# Nanobody mutations against a polyhydroxyalkanoic acid system protein

The target is a polyhydroxyalkanoic acid system protein from Candidatus Accumulibacter.

Target sequence: MSDINIRRQHGKTRADARSSAEHMASELKEEFDLDYAWNGDVMRFKRPGLTGELSLDDSEVTLHIHLGFLLFALKPTIEREVHRFFDENFPT

Starting nanobody, numbered sequentially like the target: EVQLVESGGGLVQAGGSLRLSCAASGFTLSGLLLTWYRQAPGKEREWVAAIRGPDITEYADSVKGRFTISRDNSKNTVYLQMNSLKPEDTAVYYCNVEDLERLSRKSRYWGQGTQVTVSS

In silico complex, binder last:
């Protein structure tokens, strides 16, 4: 599978979780040119070879990432970096 | 010593064609991800086409069927063939090379850009 899935209880209000997601997305935009946009409570990301979505509810944050052919072979490396960014912005 | 140089930009009438080149010196393009980006005045930079390896390509929806990315390993150069150009394609076009093993800003290199202007 070329997908990466992370689910975590965020321990925040929905508004605070949305602010954390926005902060993470702005850092990723600056560092990796990863475009993002909200559609309701779902944020979608894209760059060449990578698409993904982040979903929020009152208690959990969920991240799904799909790797295309440009990045498929590098899944282990990408997965480590994705976990690092996610942990930094949604710590346990 | 490591450089990316874009060329081939210019002024062209709507419906016309241009071919952009991204030539690398000081390193080899093979194995790296090369992406053409563009940025129009007052807009955010957006990617338009990417190539990895000999023939793995991806295109933004706005340019599919009109733009073709290709590479010539003997010249260490990647090309963007732009056909059926529209005024909306007016932008500075940049090539970007990325070492996918690192996934960080330090592993990405940008060219200086080449202006493409499409008149109606």

Every structure and outcome here comes from computation, and no affinity has been measured.

## E98Y, L100I, S104R and R108V

All four mutations lie in the binder's CDR3. E98 forms a salt bridge with target R47, L100 rests against target L71 and L74, and S104 grazes target E31 and F32. R108 hydrogen-bonds to the target's E31 backbone, leans on F32 and pairs with D33.

Applied to the starting design, the set is predicted to disfavor binding, and no reliable complex emerges. Removing the charges that face target R47 and D33 is a plausible cause, though no mutation can be singled out.

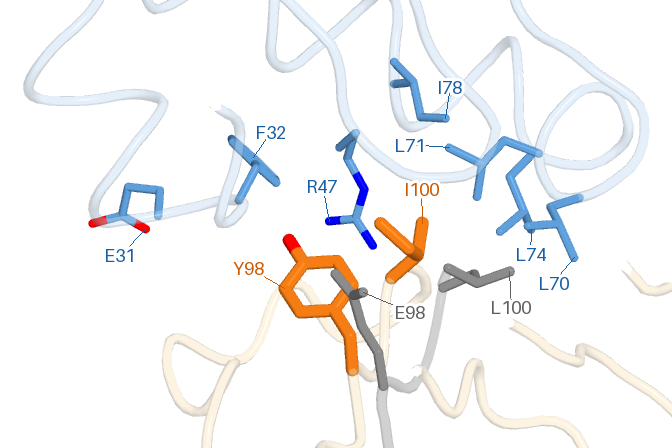
L100I and E98Y near target R47, L71 and L74, with old side chains in gray, new ones in orange and target residues in blue. Only one of the repeated predictions is pictured each time, with dashes for its possible hydrogen bonds; the text goes by what most predictions agree on, which may be fewer bonds.

## L100R

This variant changes only binder L100, which meets the target's loop leucines L71 and L74. L100R weakens predicted binding and leaves the nanobody's placement uncertain. A charged side chain probably suits this hydrophobic patch poorly.

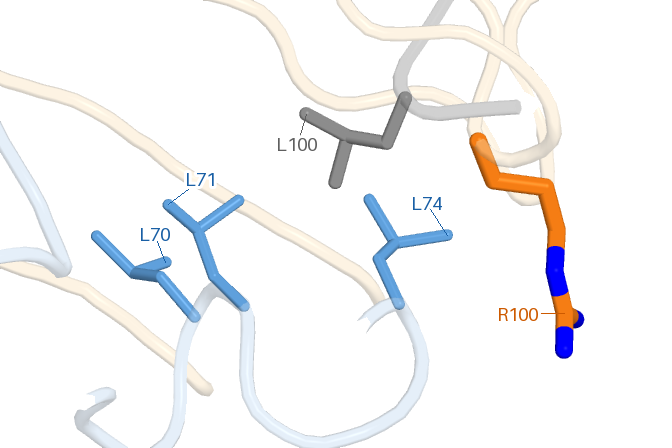
L100R beside target L70, L71 and L74.

## S104G and R105P

Binder S104 only brushes the target helix. Its neighbor R105 forms a salt bridge with target E30, lies against E31 and hydrogen-bonds to it through its own backbone.

Compared with the starting design, the pair produces equivalent predicted binding and is not kept. G104 skims target E31 and P105 skims E30. The salt bridge disappears, as does one between binder E44 and target K29, suggesting that neither is essential.

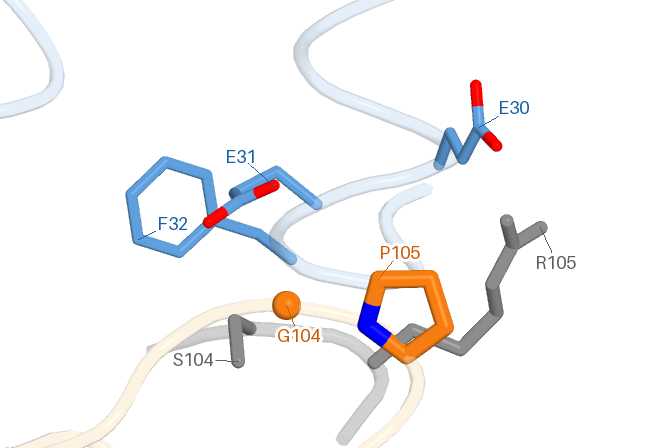
R105P and S104G beside target E30, E31 and F32.

## I56F, L103T, S104Q and R108G

In CDR2, binder I56 lies against target F69 and L70. In CDR3, L103 contacts target F32, T77 and I78, S104 sits at the edge of the interface, and R108 engages target E31 to D33.

For binding, this combination is predicted to be harmful, with no dependable docking. Threonine offers less hydrophobic surface and glycine removes the arginine's bonds, so the loop may lose its hold, but the four effects cannot be separated.

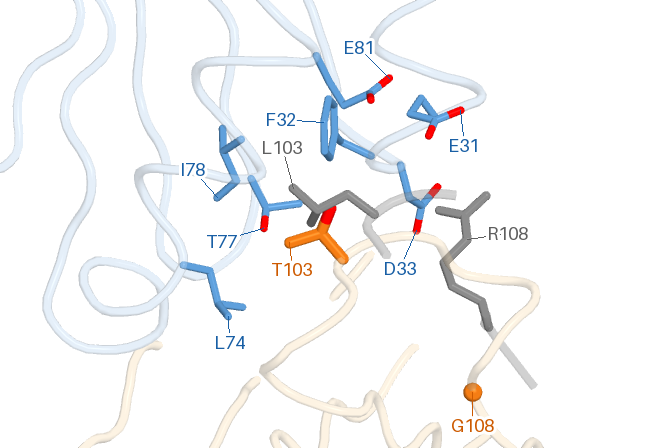
L103T and R108G near target E31, F32, D33, T77 and I78.

## L32Y

Binder L32, in CDR1, has no lasting contact with the target. Applied to the starting design, L32Y is binding-neutral in the model and is set aside. The tyrosine also stays clear of the target, which probably explains the tolerance, although hydrogen bonds appear from binder Y37 to target D33 and from binder R52 to the target's F69 backbone.

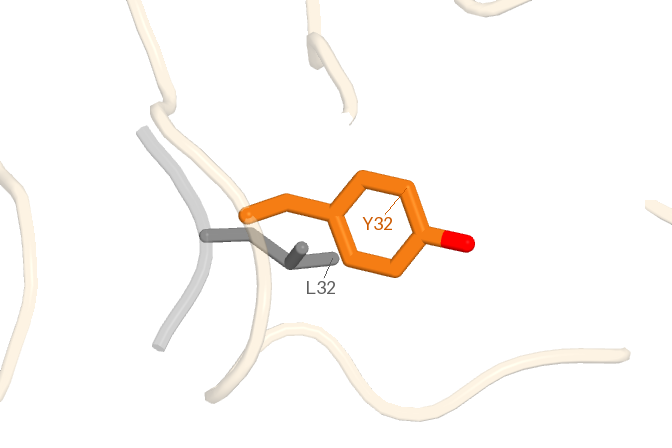
L32Y, with no target residue near enough to draw.

## L33I

The next CDR1 residue, L33, touches target L70. L33I has essentially no effect on predicted binding and is not adopted. Isoleucine keeps the contact, as might be expected from a similar hydrophobic side chain. The same Y37 and R52 hydrogen bonds appear, while binder E44 and R105 lose their salt bridges.

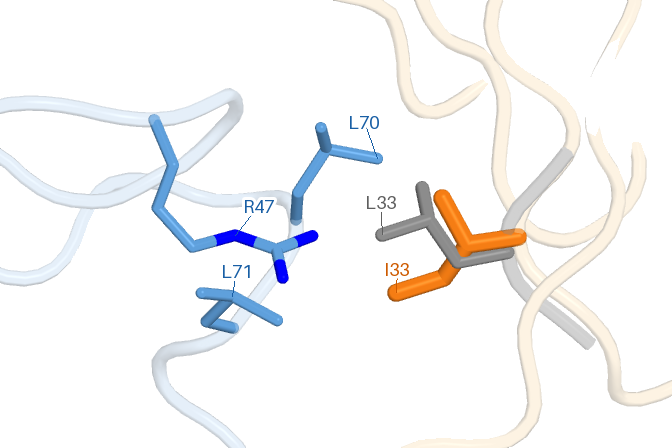
L33I near target R47, L70 and L71.

## L33F, E98Q, E101N and L103F

Binder L33 meets target L70, E98 pairs with target R47, E101 grazes target L74 and T77, and L103 sits against target F32, T77 and I78.

Compared with the starting design, these mutations produce looser predicted binding, and the model cannot settle on an arrangement. Glutamine cannot supply the charge that complements target R47, and either phenylalanine might crowd its site. Any of these could contribute.

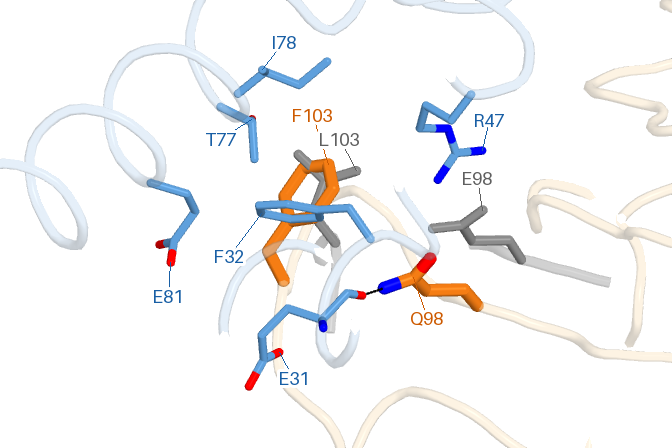
L103F and E98Q near target F32, R47, T77 and I78.

## P54D and R105P

Binder P54, in CDR2, makes no consistent target contact, whereas R105 engages target E30 and E31. For predicted binding, the pair is inconsequential, so the starting design stays. D54 remains out of contact, and P105 lightly touches both glutamates. The arginine again seems dispensable, perhaps because an exposed salt bridge gains little over interactions with water.

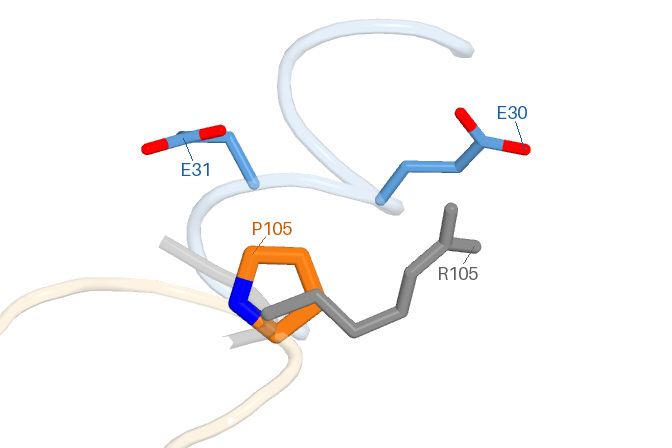
R105P beside target E30 and E31.

## R52T

Binder R52, in CDR2, lies along target L70 and hydrogen-bonds to its backbone. Applied to the starting design, R52T is predicted to disfavor binding, and no trustworthy binding mode remains. Threonine is probably too short to cover the leucine and reach the backbone as arginine does.

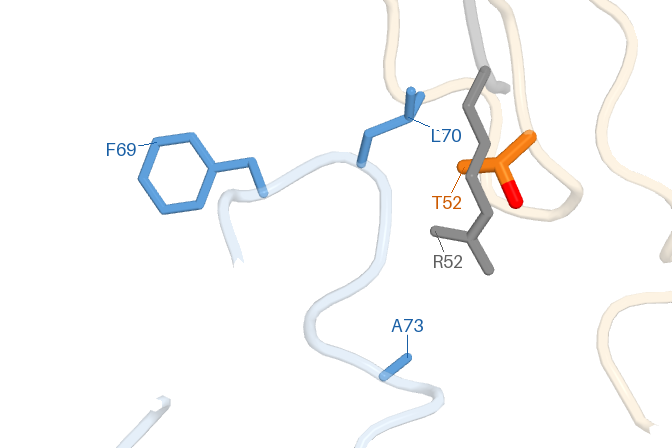
R52T near target F69, L70 and A73.

## L34A, L103W, S104G and R105P

Binder L34, in CDR1, does not engage the target. L103 contacts target F32, T77 and I78, S104 brushes target E31 and F32, and R105 binds target E30 and E31.

Together the mutations improve predicted binding, and all four are carried forward. W103 spreads across target E31, F32, L74 and I78. G104 forms a backbone-to-backbone hydrogen bond with target E31, P105 rests on target E30, and A34 stays out of contact.

S104G with R105P was neutral earlier, so the gain seems to need L103W, L34A or both. A broad tryptophan ring filling the hydrophobic space between the target's helices is an attractive explanation, but it is never tested alone.

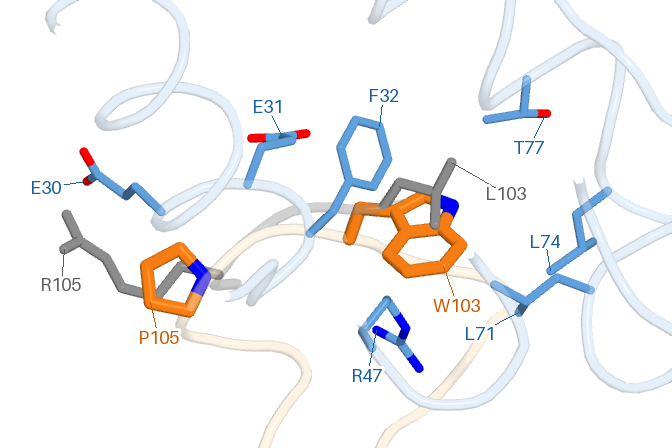
L103W and R105P near target E30, E31, F32 and L74.

## R108N

Binder R108 now hydrogen-bonds to the backbone of target E30 and E31 and lies against D33. Compared with the best design so far, R108N produces looser predicted binding and is dropped. Asparagine makes no lasting contact, and binder W103 loses touch with target E31. Arginine's reach and positive charge likely matter at this acidic helix end.

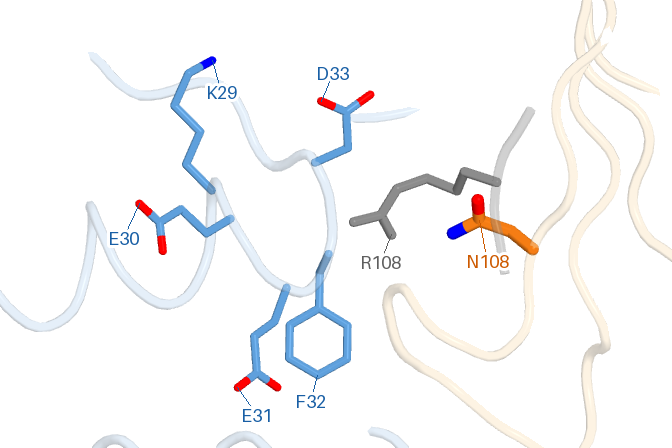
R108N near target E30, E31, F32 and D33.

## A50K

Binder A50, in CDR2, sits against target P48 in the starting design. For binding, A50K is predicted to be severely harmful, leaving no credible complex. The target loop presumably comes too close to leave room for a long, charged side chain.

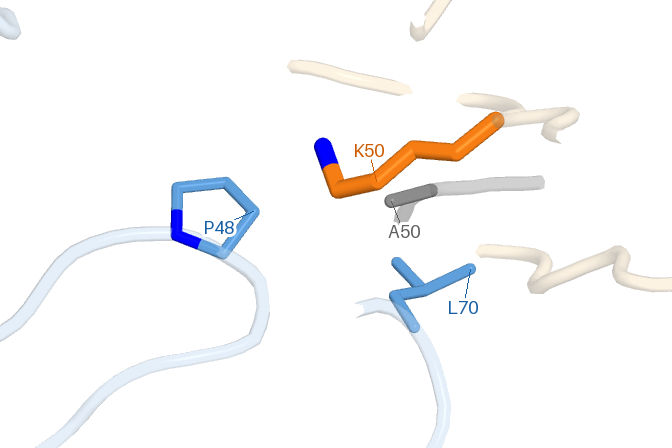
A50K beside target P48 and L70.

## L32Y and T57I

Neither binder L32 in CDR1 nor T57 in CDR2 holds a contact with the target. Applied to the best design so far, the pair is predicted to favor binding, and both are kept.

Neither new residue engages the target, so contacts do not explain the gain. L32Y alone was neutral, which hints at T57I, but that comparison used a different background.

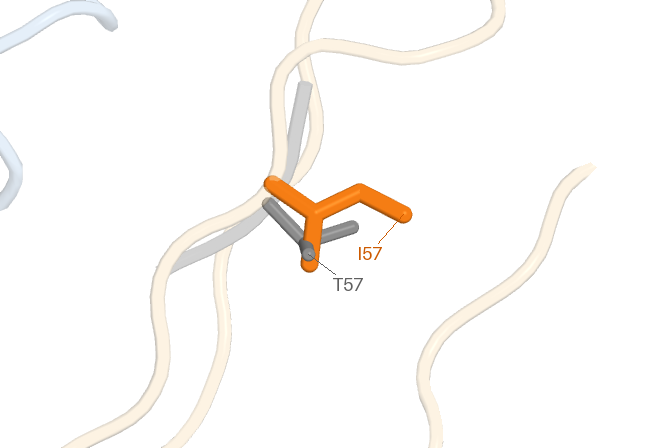
T57I, with no target residue within drawing range.

## P54D

Binder P54 still lies outside the contact surface. P54D improves predicted binding and joins the design. Aspartate makes no persistent contact either, so any effect is presumably indirect, perhaps through the shape of CDR2. Its neutral result alongside R105P in the starting design suggests that context matters.

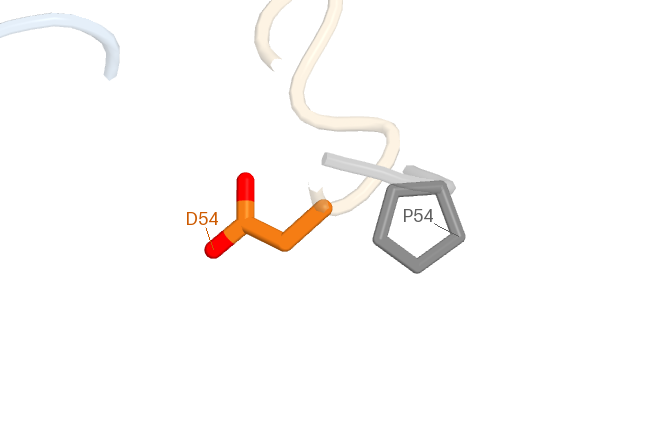
P54D, with no target residue close enough to show.

## E101D and K106E

At this stage, binder E101 and K106 in CDR3 have no stable target contacts. Compared with the best design so far, E101D with K106E produces tighter predicted binding, and both are retained.

The new residues also stay off the target. However, binder framework residue R45 gains a hydrogen bond to the backbone of target D33, and binder R108 gains a salt bridge with that aspartate. The mutations may subtly reposition CDR3, though their separate contributions are unknown.

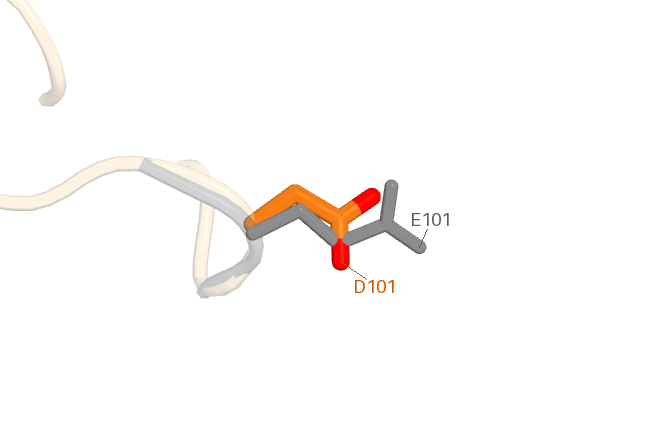
E101D, with no target residue near enough to appear.

## I56Y and L100V

Binder I56 contacts target F69 and L70, while L100 spans target L71 and L74. For predicted binding, this pair is harmful, and it is discarded.

Y56 keeps both partners and adds target F72, but V100 reaches only L74. Binder R45 also loses its hydrogen bond to target D33 and its salt bridge with D35. The shorter valine or a shift caused by tyrosine could be responsible; either way, the added aromatic contact does not appear to compensate.

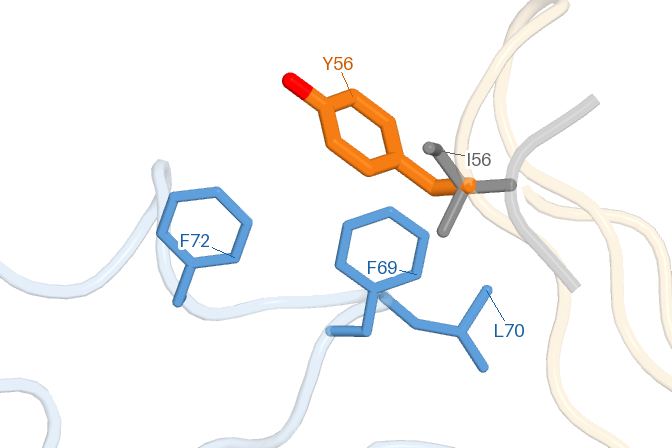
I56Y beside target F69, L70 and F72.

## L33W, I56Y, L100I and W103I

These binder positions all make hydrophobic contacts: L33 with target L70, I56 with F69 and L70, L100 with L71 and L74, and W103 with E31, F32, L74 and I78.

Applied to the best design so far, the set is predicted to disfavor binding strongly, and the docking becomes unreliable. CDR1 and CDR2 gain bulk while CDR3 loses its large ring. Shape probably matters as much as hydrophobicity, although no single mutation can be blamed.

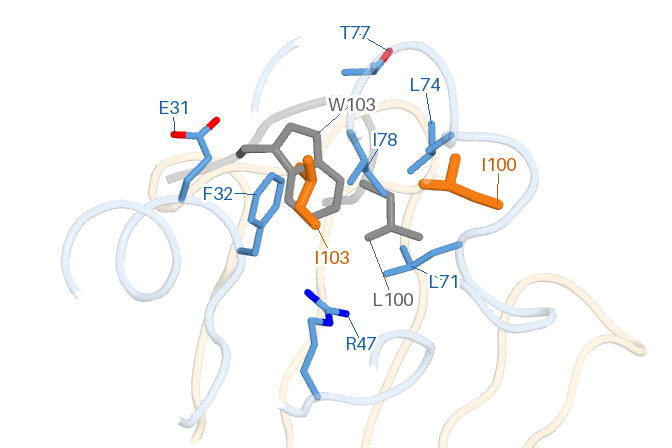
W103I and L100I near target F32, L71, L74 and I78.

## R52T and W103L

Binder R52 covers target L70 and hydrogen-bonds to the backbone of F69 and L70. W103 reaches from target E31 and F32 to L74 and I78.

The pair greatly weakens predicted binding and is rejected. T52 still touches target L70 but makes neither hydrogen bond, and L103 retains only target E31 and F32. R52T was already unfavorable alone, so the drop cannot be assigned to W103L, though losing L74 and I78 plausibly adds to it.

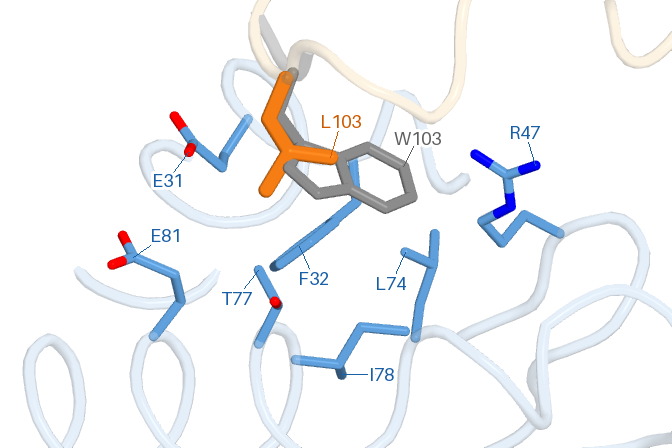
W103L near target E31, F32, L74 and I78.

## The final design and what the target wants

The best design overall carries L32Y, L34A, P54D, T57I, E101D, L103W, S104G, R105P and K106E. Its predicted binding is far better than that of the start, and its interface is modelled with confidence.

Final sequence: EVQLVESGGGLVQAGGSLRLSCAASGFTLSGYLATWYRQAPGKEREWVAAIRGDDIIEYADSVKGRFTISRDNSKNTVYLQMNSLKPEDTAVYYCNVEDLDRWGPESRYWGQGTQVTVSS

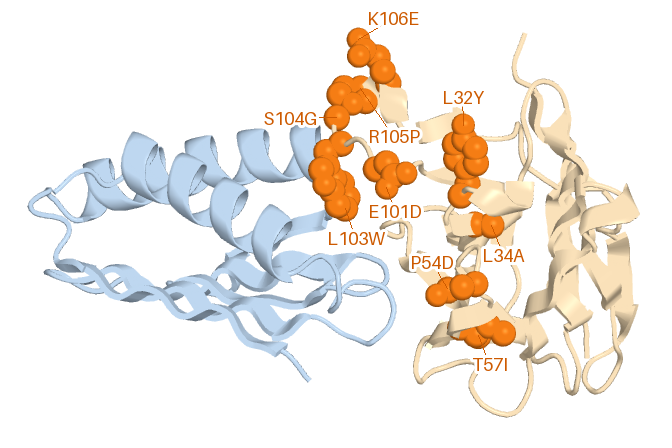
The final complex, with the target in pale blue, the binder in pale orange and side chains that differ from the start as orange spheres.

The predictions favor close hydrophobic cover of the target's F69 to L74 loop. Binder positions 33 and 56 suit aliphatic side chains, with leucine or isoleucine accepted at 33, and position 100 does best with leucine. Arginine at 52 adds hydrogen bonds to that loop's backbone. Tryptophan at 103 spans target F32, L74 and I78 in the best designs, accompanied by G104 and P105 along the helix. Target P48 meets binder T35, Y37 and W47, and position 50 beside it is best kept small.

Among polar contacts, the predictions favor arginine at binder 108 for the target's E30 and E31 backbone and D33. The final model also pairs binder R45 with target D33 and D35, and binder E98 with target R47, though neither residue is tested alone. The starting salt bridges to target K29 and E30 appear expendable.

The changes to avoid, by these predictions, are long, charged side chains at 50 or 100 and shortening the arginines at 52 or 108. Aromatics at 33 or 56 appear only in unfavorable combinations and deserve caution. Positions away from the target are worth varying, since several predicted gains arise there, even if the contacts explain them poorly.